A cysteine marks the far end of a greasy helix near the N-terminus of this target, a carboxypeptidase-like regulatory domain-containing protein from an unclassified Mucilaginibacter. The structures here were all predicted, and every binding outcome was computed from them rather than measured.

The target sequence: MTVKTTFKLLALIGCGLFIACKAKKRTPSATLLQGHIYYLSGNQMPGPGRTTGKSRGVKREILIYRPTTSKGTSGQMPLFSQINTKLVARTQSNASGYYQVKLPAGKYSVFIKEENGFFAAEADGEEHLNPVVIPAGHPLTKDFTITLHAAF

The starting 89-residue minibinder: NPEEPDEKIVLKIAKIILRLVAMIADDDADYNDIENTFNDLKDEAEKLKSKLIKKAVALVFRQLVAVFENYGYDSFGEKLKEFIEEKLQ

Co-folded model of the target and the binder:
């Protein structure tokens, strides 16, 4: 292959990538996912004259990825530095913690953006982080609690 | 053995790009396959010697960054930006 042919090939690939960048994504049917983001802090251990489980609704960005195991991330639970899988949707909770987003039916991993990373503190039996299974045609309510600074 | 000419490396890069784009556009693609193919792309591009060819490949890779971002693979987009700056200048 000659140098001229090589530059022609690169130009062709570049044009193809430009077209792929403009490709319209399909519009699947969507199901409502909603709930609250809570922030839990302080000492959660029972003691004399104490109540446990103080939490409040918080405003946070919520990032929804294809099902993600630790291999698809950088860092470690509960605060990952990168999520390498496909971002499907993002939304934001309000000051009371309420969020909503419409997603196709299926399984997802949900991360909550914190100052220093992506929070997920649970995994299921398939090791998917913060899993949510959205049923076809049925709204789902799912709450998440940020426990990054809670003592247990 | 003998150093592979840059023209052959570019042909391999083109084939890897086509495979990578097909996978990131596929909702059912396996993450491990995407990651391995991305690493193969970087490994081949590191073999490039000509400054002029490196610059041309960097332009193509910047377009590939936009494709990653369009399909929601922002982390691979950022990794590719870093690679361009570190290895293809």
């Amino acid at each position: 292959m000659t140098v001229k042919t090589t530059f022609k090939l690169l130009a062709l690939i570049g044009c193809g990538l430009f077209i792929a960048c403009k490709a319209k994504k399909r519009t699947p049917s969507a199901t409502l996912l909603q709930g609250h983001i809570y922030y839990l802090s302080g000492n959660q251990m029972p003691g004399p004259g104490r109540t446990t489980g103080k939490s409040r609704g918080v405003k946070r960005e919520i990032l929804i990825y294809r099902p993600t195991t630790s291999k698809g991330t950088s860092g470690q639970m509960p605060l990952f530095s990168q999520i390498n899988t496909k971002l499907v949707a993002r939304t934001q909770s309000n000051a009371s913690g309420y969020y909503q987003v419409k997603l196709p039916a299926g399984k997802y991993s949900v991360f909550i953006k914190e100052e220093n990373g992506f929070f997920a503190a649970e995994a299921d039996g398939e090791e998917h982080l913060n899993p949510v299974v959205i049923p076809a045609g049925h709204p789902l309510t799912k709450d998440f609690t940020i426990t990054l600074h809670a003592a247990f | 053995n003998p150093e592979e000419p840059d023209e052959k490396i570019v042909l391999k890069i083109a084939k890897i790009i086509l495979r990578l784009v097909a996978m990131i556009a596929d909702d059912d693609a396996d993450y491990n396959d995407i990651e391995n193919t991305f690493n193969d792309l970087k490994d081949e591009a590191e073999k490039l010697k000509s400054k002029l060819i490196k610059k041309a490949v960097a332009l193509v890779f910047r377009q590939l960054v936009a494709v990653f971002e369009n399909y929601g693979y922002d982390s691979f987009g950022e990794k590719l930006k870093e690679f361009i700056e570190e290895k293809l200048q």

Initially, binder helices 1 and 3 gripped that target helix, including Phe7, Leu10, Ile13 and Leu17. Below, residues spelled out in full are the binder's, and three-letter names are the target's.

The first variant swapped aspartate 74 to phenylalanine, serine 75 to asparagine and glutamate 78 to aspartate, all in helix 4. The aspartate had grazed Leu87 and Arg90, the serine had hydrogen-bonded to Asn84, and the glutamate had no steady partner. Predicted binding improved, making this the incumbent. The binder shifted, and phenylalanine 74 settled among Pro28, Ser29, Ala30, Lys102, Leu103 and Pro104. Asparagine 75 bonded to the Lys102 backbone, and aspartate 78 paired with its charge. Burying a ring probably helped, though the swaps share the credit.

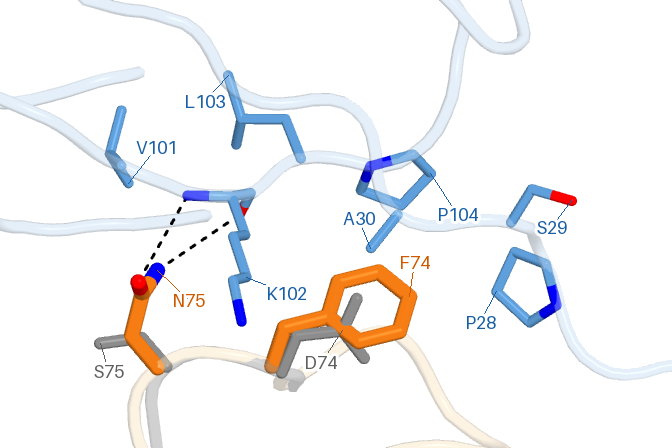
Aspartate 74 to phenylalanine and serine 75 to asparagine near Pro28, Lys102 and Pro104, with the old binder overlaid on the new pose (old side chains gray, new orange, target blue). In every panel, a dashed line is a polar contact in that particular model; some don't hold up in repeat predictions, and the text doesn't count them.

Next came aspartate 27 to threonine, at a loop residue salt-bridged to Arg66, and leucine 64 to methionine, where helix 3 brushed Leu17. With these in the sequence, predicted affinity was about unchanged, so the incumbent stayed. Threonine lost the bridge but kept a backbone bond to Lys86, while methionine packed against Leu17. Either the bridge mattered little or the packing offset its loss.

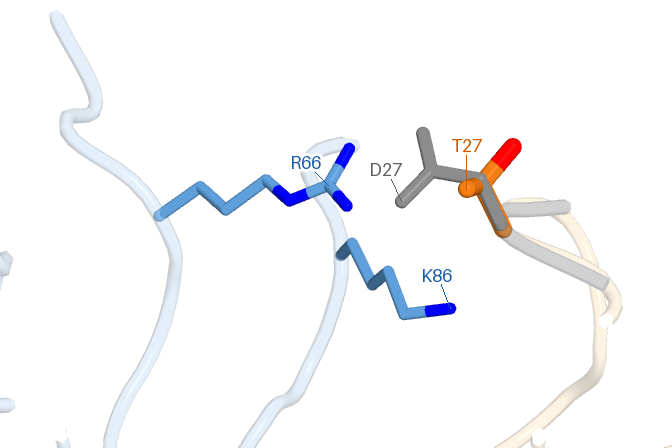
Aspartate 27 to threonine, with Arg66 and Lys86.

Alanine 29 to serine, valine 67 to leucine, phenylalanine 74 to aspartate and asparagine 75 to alanine were examined together. The originals had engaged, respectively, Lys86, Leu17 and Cys21, the Pro28–Pro104 pocket, and Lys102. Modelled binding was diminished. Serine kept the Lys86 bond and leucine met Ala20 and Cys21, but aspartate reached only Ala30 and alanine had no partner. Emptying the pocket was the likeliest cost.

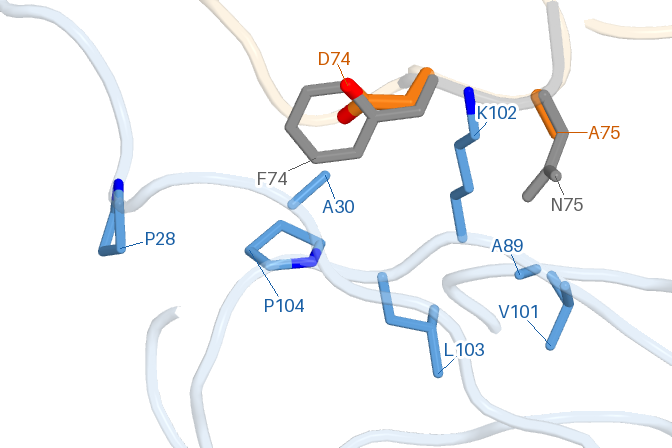
Phenylalanine 74 to aspartate and asparagine 75 to alanine, near Ala30, Lys102 and Pro104.

Arginine 19 to lysine changed a noncontacting residue, and asparagine 32 to aspartate changed a helix 2 hydrogen-bond partner of Arg90. On this prediction, binding would be little different, and neither was kept. Aspartate formed a salt bridge with Arg90, but asparagine 75 lost its Lys102 bond, perhaps cancelling any gain.

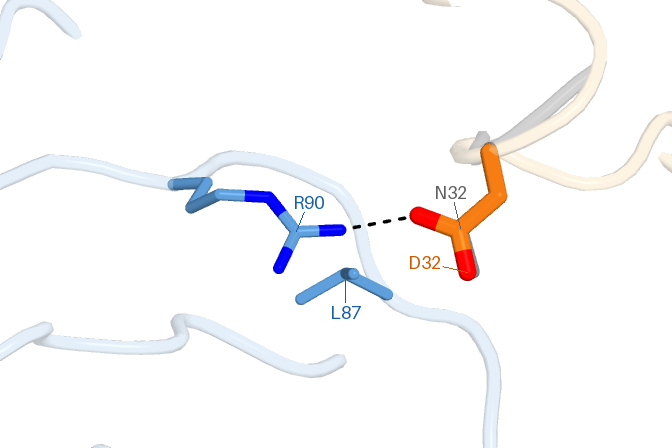
Asparagine 32 to aspartate, with Leu87 and Arg90.

Another variant combined alanine 14 to glycine, tyrosine 31 to leucine, glutamate 35 to leucine and phenylalanine 74 to tyrosine. Alanine had touched Leu9 and Ile13, tyrosine had lain along Leu87 through Arg90, glutamate had paired with Arg90, and phenylalanine had filled the pocket. Predicted binding worsened. The binder moved, putting leucine 31 on Asn84 and Thr85 and tyrosine 74 on Leu87. Glycine only grazed Ile13 and the Arg90 bridge vanished, leaving several plausible culprits.

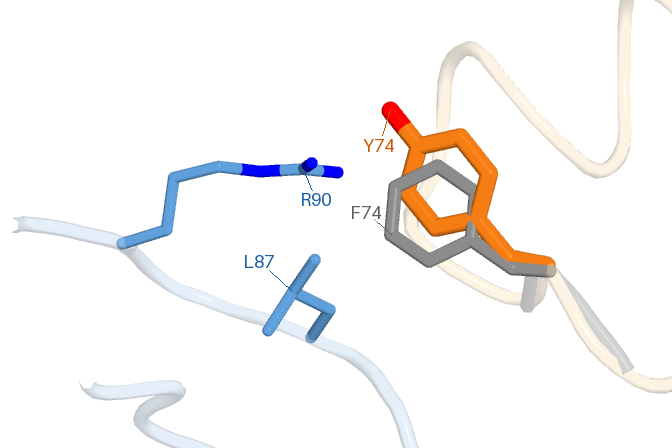
Phenylalanine 74 to tyrosine near Leu87 and Arg90, with the old binder overlaid on the new pose.

In helix 3, valine 65 to alanine altered a noncontacting position, while asparagine 70 to alanine replaced a residue touching Lys24 and hydrogen-bonding to the Cys21 backbone. Once both were in, computed affinity was higher, and this became the incumbent. Alanine 70 still met Lys24, and no contact was gained. Alanine's preference for helices may have helped, since the contacts offered no explanation.

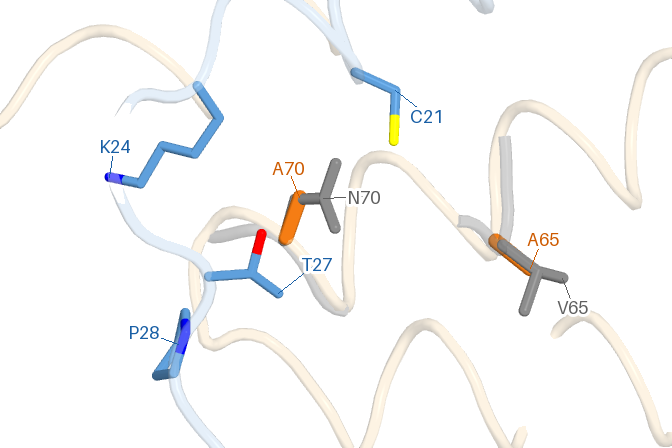
Asparagine 70 to alanine and valine 65 to alanine, with Cys21 and Lys24.

Alanine 14 to glutamate, glutamate 35 to aspartate and asparagine 75 to arginine tested contacts with Leu9 and Ile13, Arg90, and Lys102, respectively. Predicted binding suffered. The binder repositioned, with arginine on Gln82 and Asn84, and glutamate 14 touching only Ile13. The shorter aspartate lost Arg90, and both backbone bonds to Lys86 disappeared. Charge beside the greasy helix was probably unwelcome too.

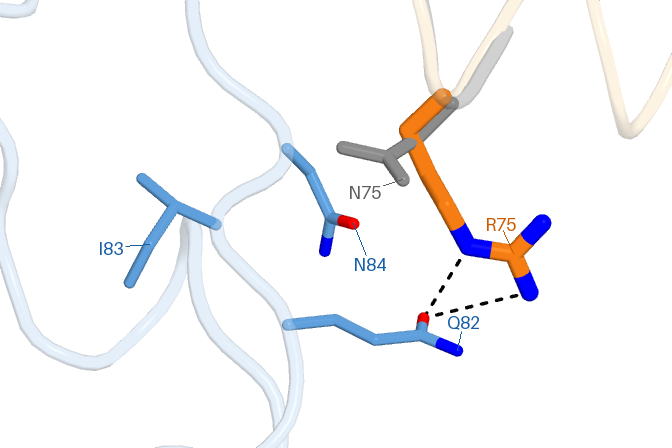
Asparagine 75 to arginine near Gln82 and Asn84, with the old binder overlaid on the new pose.

Then came tyrosine 31 to tryptophan, leucine 52 to isoleucine, valine 67 to asparagine and tyrosine 71 to lysine. The old residues had rested, in order, on the Leu87–Arg90 stretch, Phe7, Leu17 and Cys21, and Lys24. The model said binding would be weaker. Isoleucine kept Phe7, but tryptophan lost Val88 and tyrosine's hydrogen bond to the Arg90 backbone. Asparagine traded packing for a bond to the Leu17 backbone, and lysine 71 sat near Lys24, probably repelling it.

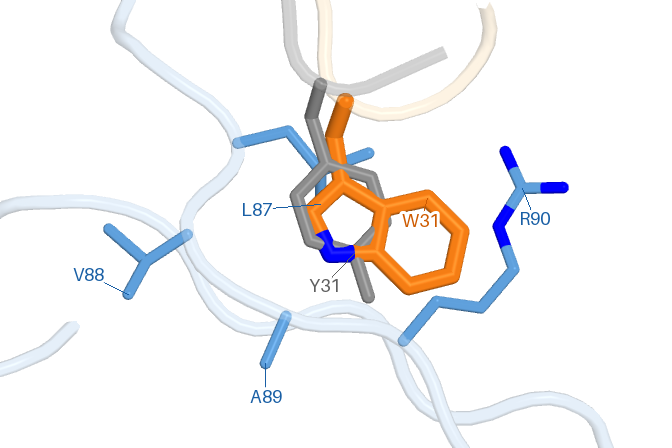
Tyrosine 31 to tryptophan, with Leu87, Val88, Ala89 and Arg90.

The following swaps were glutamate 7 to glutamine, alanine 66 to phenylalanine, alanine 70 to threonine and phenylalanine 74 to tyrosine. Their predecessors had touched Met1 and Val3, Cys21 (lightly), Lys24, and the pocket. Computed binding declined. Yet glutamine kept its partners, phenylalanine 66 packed against Cys21, threonine added a backbone bond to Thr27, and tyrosine stayed in the pocket, bonding to the Pro28 backbone. Isoleucine 53 lost Phe7, but the contacts gave no clear cause.

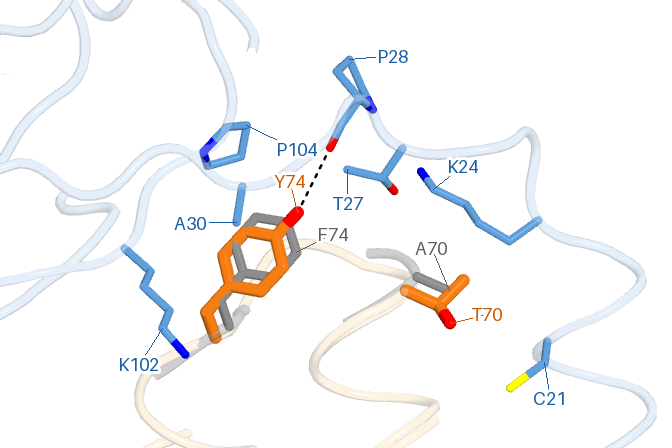
Phenylalanine 74 to tyrosine and alanine 70 to threonine, with Lys24, Thr27, Pro28 and Pro104.

Leucine 52 to valine, leucine 64 to tyrosine and alanine 70 to glutamate changed helix 3 residues lying against Phe7, Leu17 and Lys24. With them in place, predicted affinity was far lower. Valine and its neighbor isoleucine 53 both lost Phe7, and glutamate only skimmed the Lys24 region. Tyrosine contacted Ile13 and Leu17, hydrogen bonds included, but its bulk may have disturbed the fit between helices.

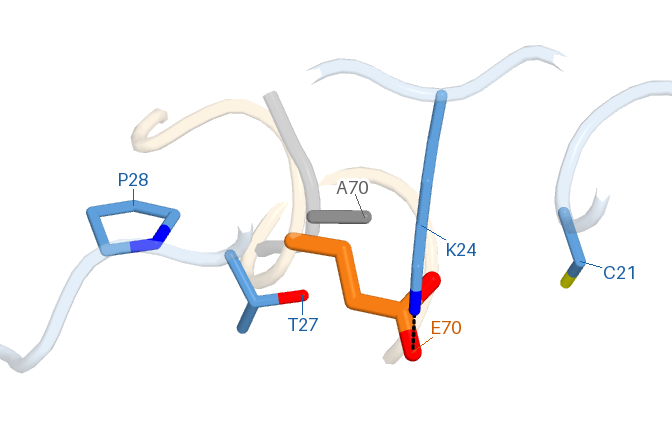
Alanine 70 to glutamate, with Cys21, Lys24 and Thr27.

Glycine 72 to threonine, at a loop position grazing Pro28 and Pro104, was examined with lysine 81 to arginine, which lay out of contact. Modelled binding was essentially unaffected, and the incumbent remained. Threonine leaned on Pro104 and arginine found no partner, suggesting room at 72 for a small side chain.

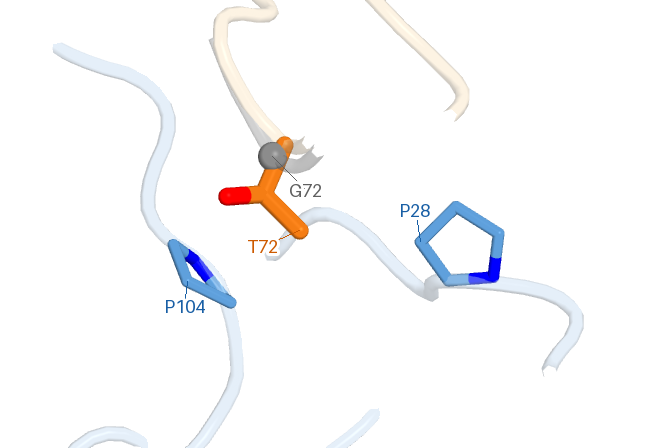
Glycine 72 to threonine, with Pro28 and Pro104.

Valine 21 to isoleucine and glutamate 69 to arginine replaced light contacts with Leu17 and Pro28, alongside phenylalanine 74 to leucine in the pocket. On this prediction, binding would be much weaker. Isoleucine packed against Leu17 and arginine had no partner, while leucine left the pocket as the binder shifted and lost its Lys86 backbone bonds. Greasiness alone apparently could not replace the ring, although that swap was not isolated.

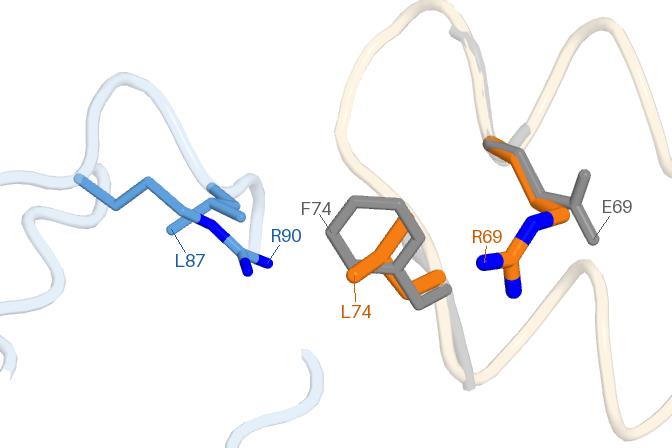
Phenylalanine 74 to leucine and glutamate 69 to arginine, with Leu87, Arg90 and the old binder overlaid on the new pose.

A further variant carried glutamate 7 to isoleucine, alanine 14 to glycine, tyrosine 31 to histidine and valine 57 to alanine. The originals had met Met1 and Val3, Leu9 and Ile13, the Leu87–Arg90 stretch, and Leu10. Predicted binding worsened. Isoleucine moved to Thr2 and Thr5, histidine kept only Leu87, and glycine and alanine hardly reached Ile13 and Leu10. The smaller side chains probably left gaps.

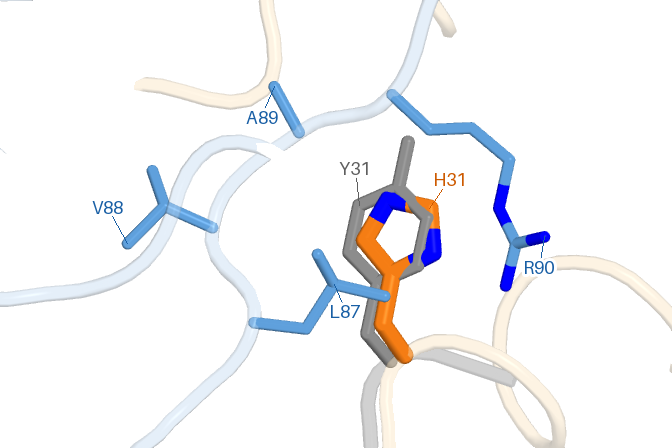
Tyrosine 31 to histidine, with Leu87 through Arg90.

Leucine 64 to phenylalanine was paired with glycine 72 to glutamate, at positions touching Leu17 and skimming Pro28 and Pro104. Once they were in, expected affinity was far lower. No reliable binding arrangement emerged, so contacts could not be read. Crowding at either position was plausible, since methionine 64 and threonine 72 had been tolerated.

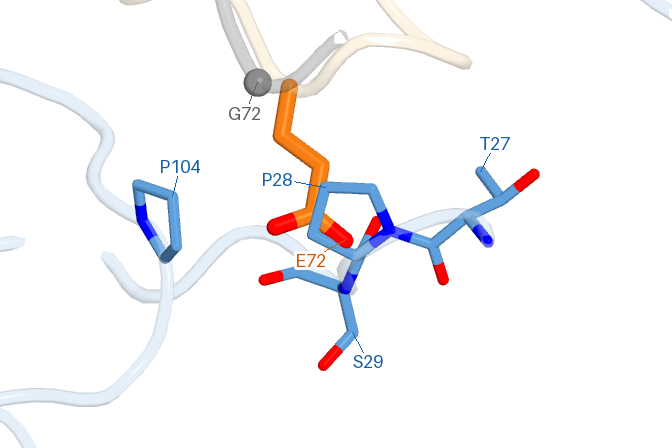
Glycine 72 to glutamate near Pro28 and Pro104, with the variant overlaid on the earlier design's pose.

Alanine 29 to leucine and aspartate 78 to glutamine tested a backbone bond to Lys86 and the salt bridge with Lys102. Modelled binding was greatly diminished. Both interactions disappeared: glutamine lacked the charge, and leucine's bulk may have displaced the loop.

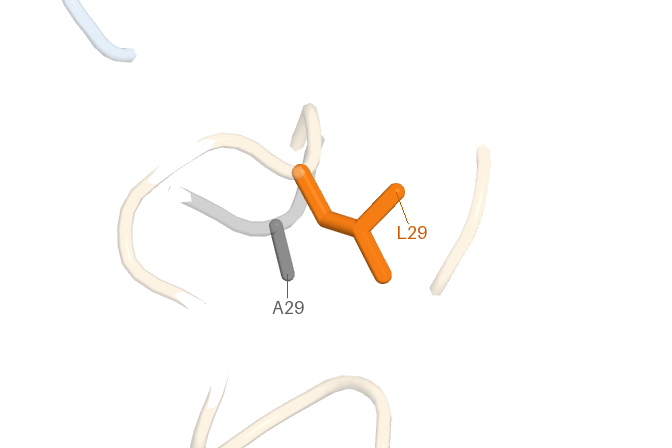
Alanine 29 to leucine, with no target residue close enough to draw.

Isoleucine 17 to glutamate and valine 57 to alanine replaced residues packed against Ile13 and Leu17, and against Leu10. The prediction was that binding would be weaker. Both replacements made only glancing contact, consistent with a nonpolar surface that suits neither charge nor lost bulk.

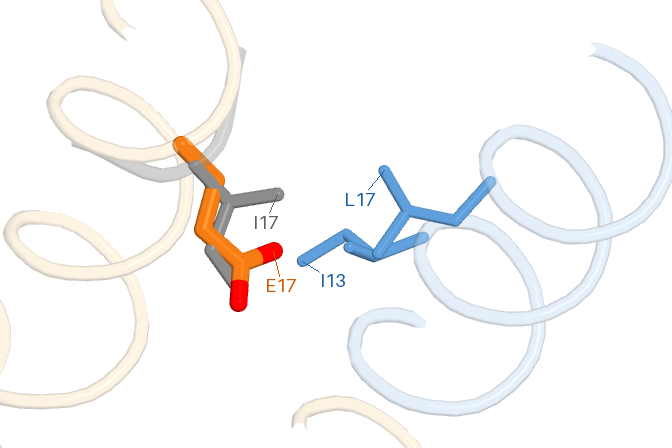
Isoleucine 17 to glutamate, with Ile13 and Leu17.

Isoleucine 16 to threonine, methionine 23 to leucine and alanine 25 to lysine in helix 1 came with lysine 79 to asparagine in helix 4. None of the originals had steady target contact. Predicted binding improved, and this became the incumbent. The replacements made no steady contact either, but leucine 18 gained packing on Ile13, so the benefit was presumably indirect.

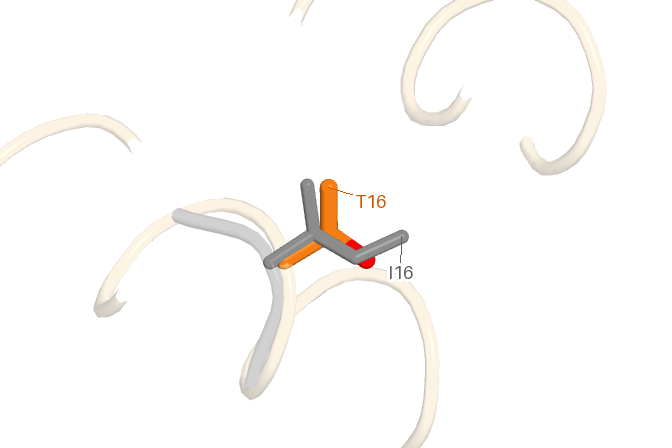
Isoleucine 16 to threonine, with no target residue close enough to draw.

That variant was the best overall, with a confidently modelled interface and predicted binding far better than at the start. It carried the swaps at 74, 75 and 78, then 65 and 70, then 16, 23, 25 and 79.

Its sequence: NPEEPDEKIVLKIAKTILRLVALIKDDDADYNDIENTFNDLKDEAEKLKSKLIKKAVALVFRQLAAVFEAYGYFNFGDNLKEFIEEKLQ

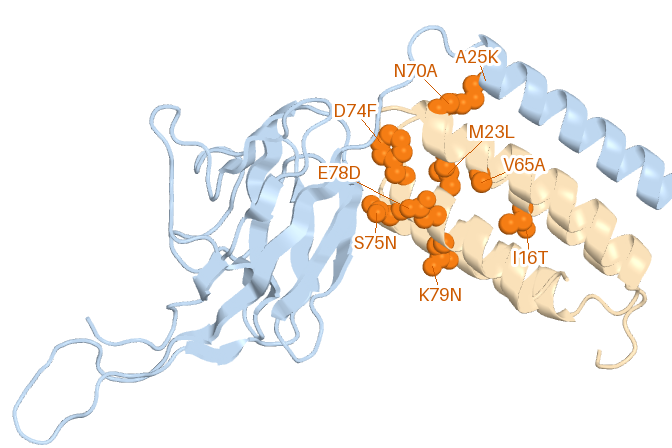
The final complex, with the target pale blue, the binder pale orange and side chains differing from the start as orange spheres.

Against the target's helix, the predictions favored nonpolar side chains: alanine 14, isoleucine 17, leucine 52, valine 57, leucine or methionine 64, and valine 67. Across its loops and strands, they favored phenylalanine 74 in the Pro28–Pro104 pocket, asparagine 75 and aspartate 78 at Lys102, tyrosine 31 and glutamate 35 at Arg90, and alanines at 29 and 70.

Most of this evidence came from grouped swaps. With that caution, the predictions argued against charge or smaller side chains facing the greasy helix, rings at 64, a positive charge beside Lys24, long side chains at 29 or 72, and giving up phenylalanine 74.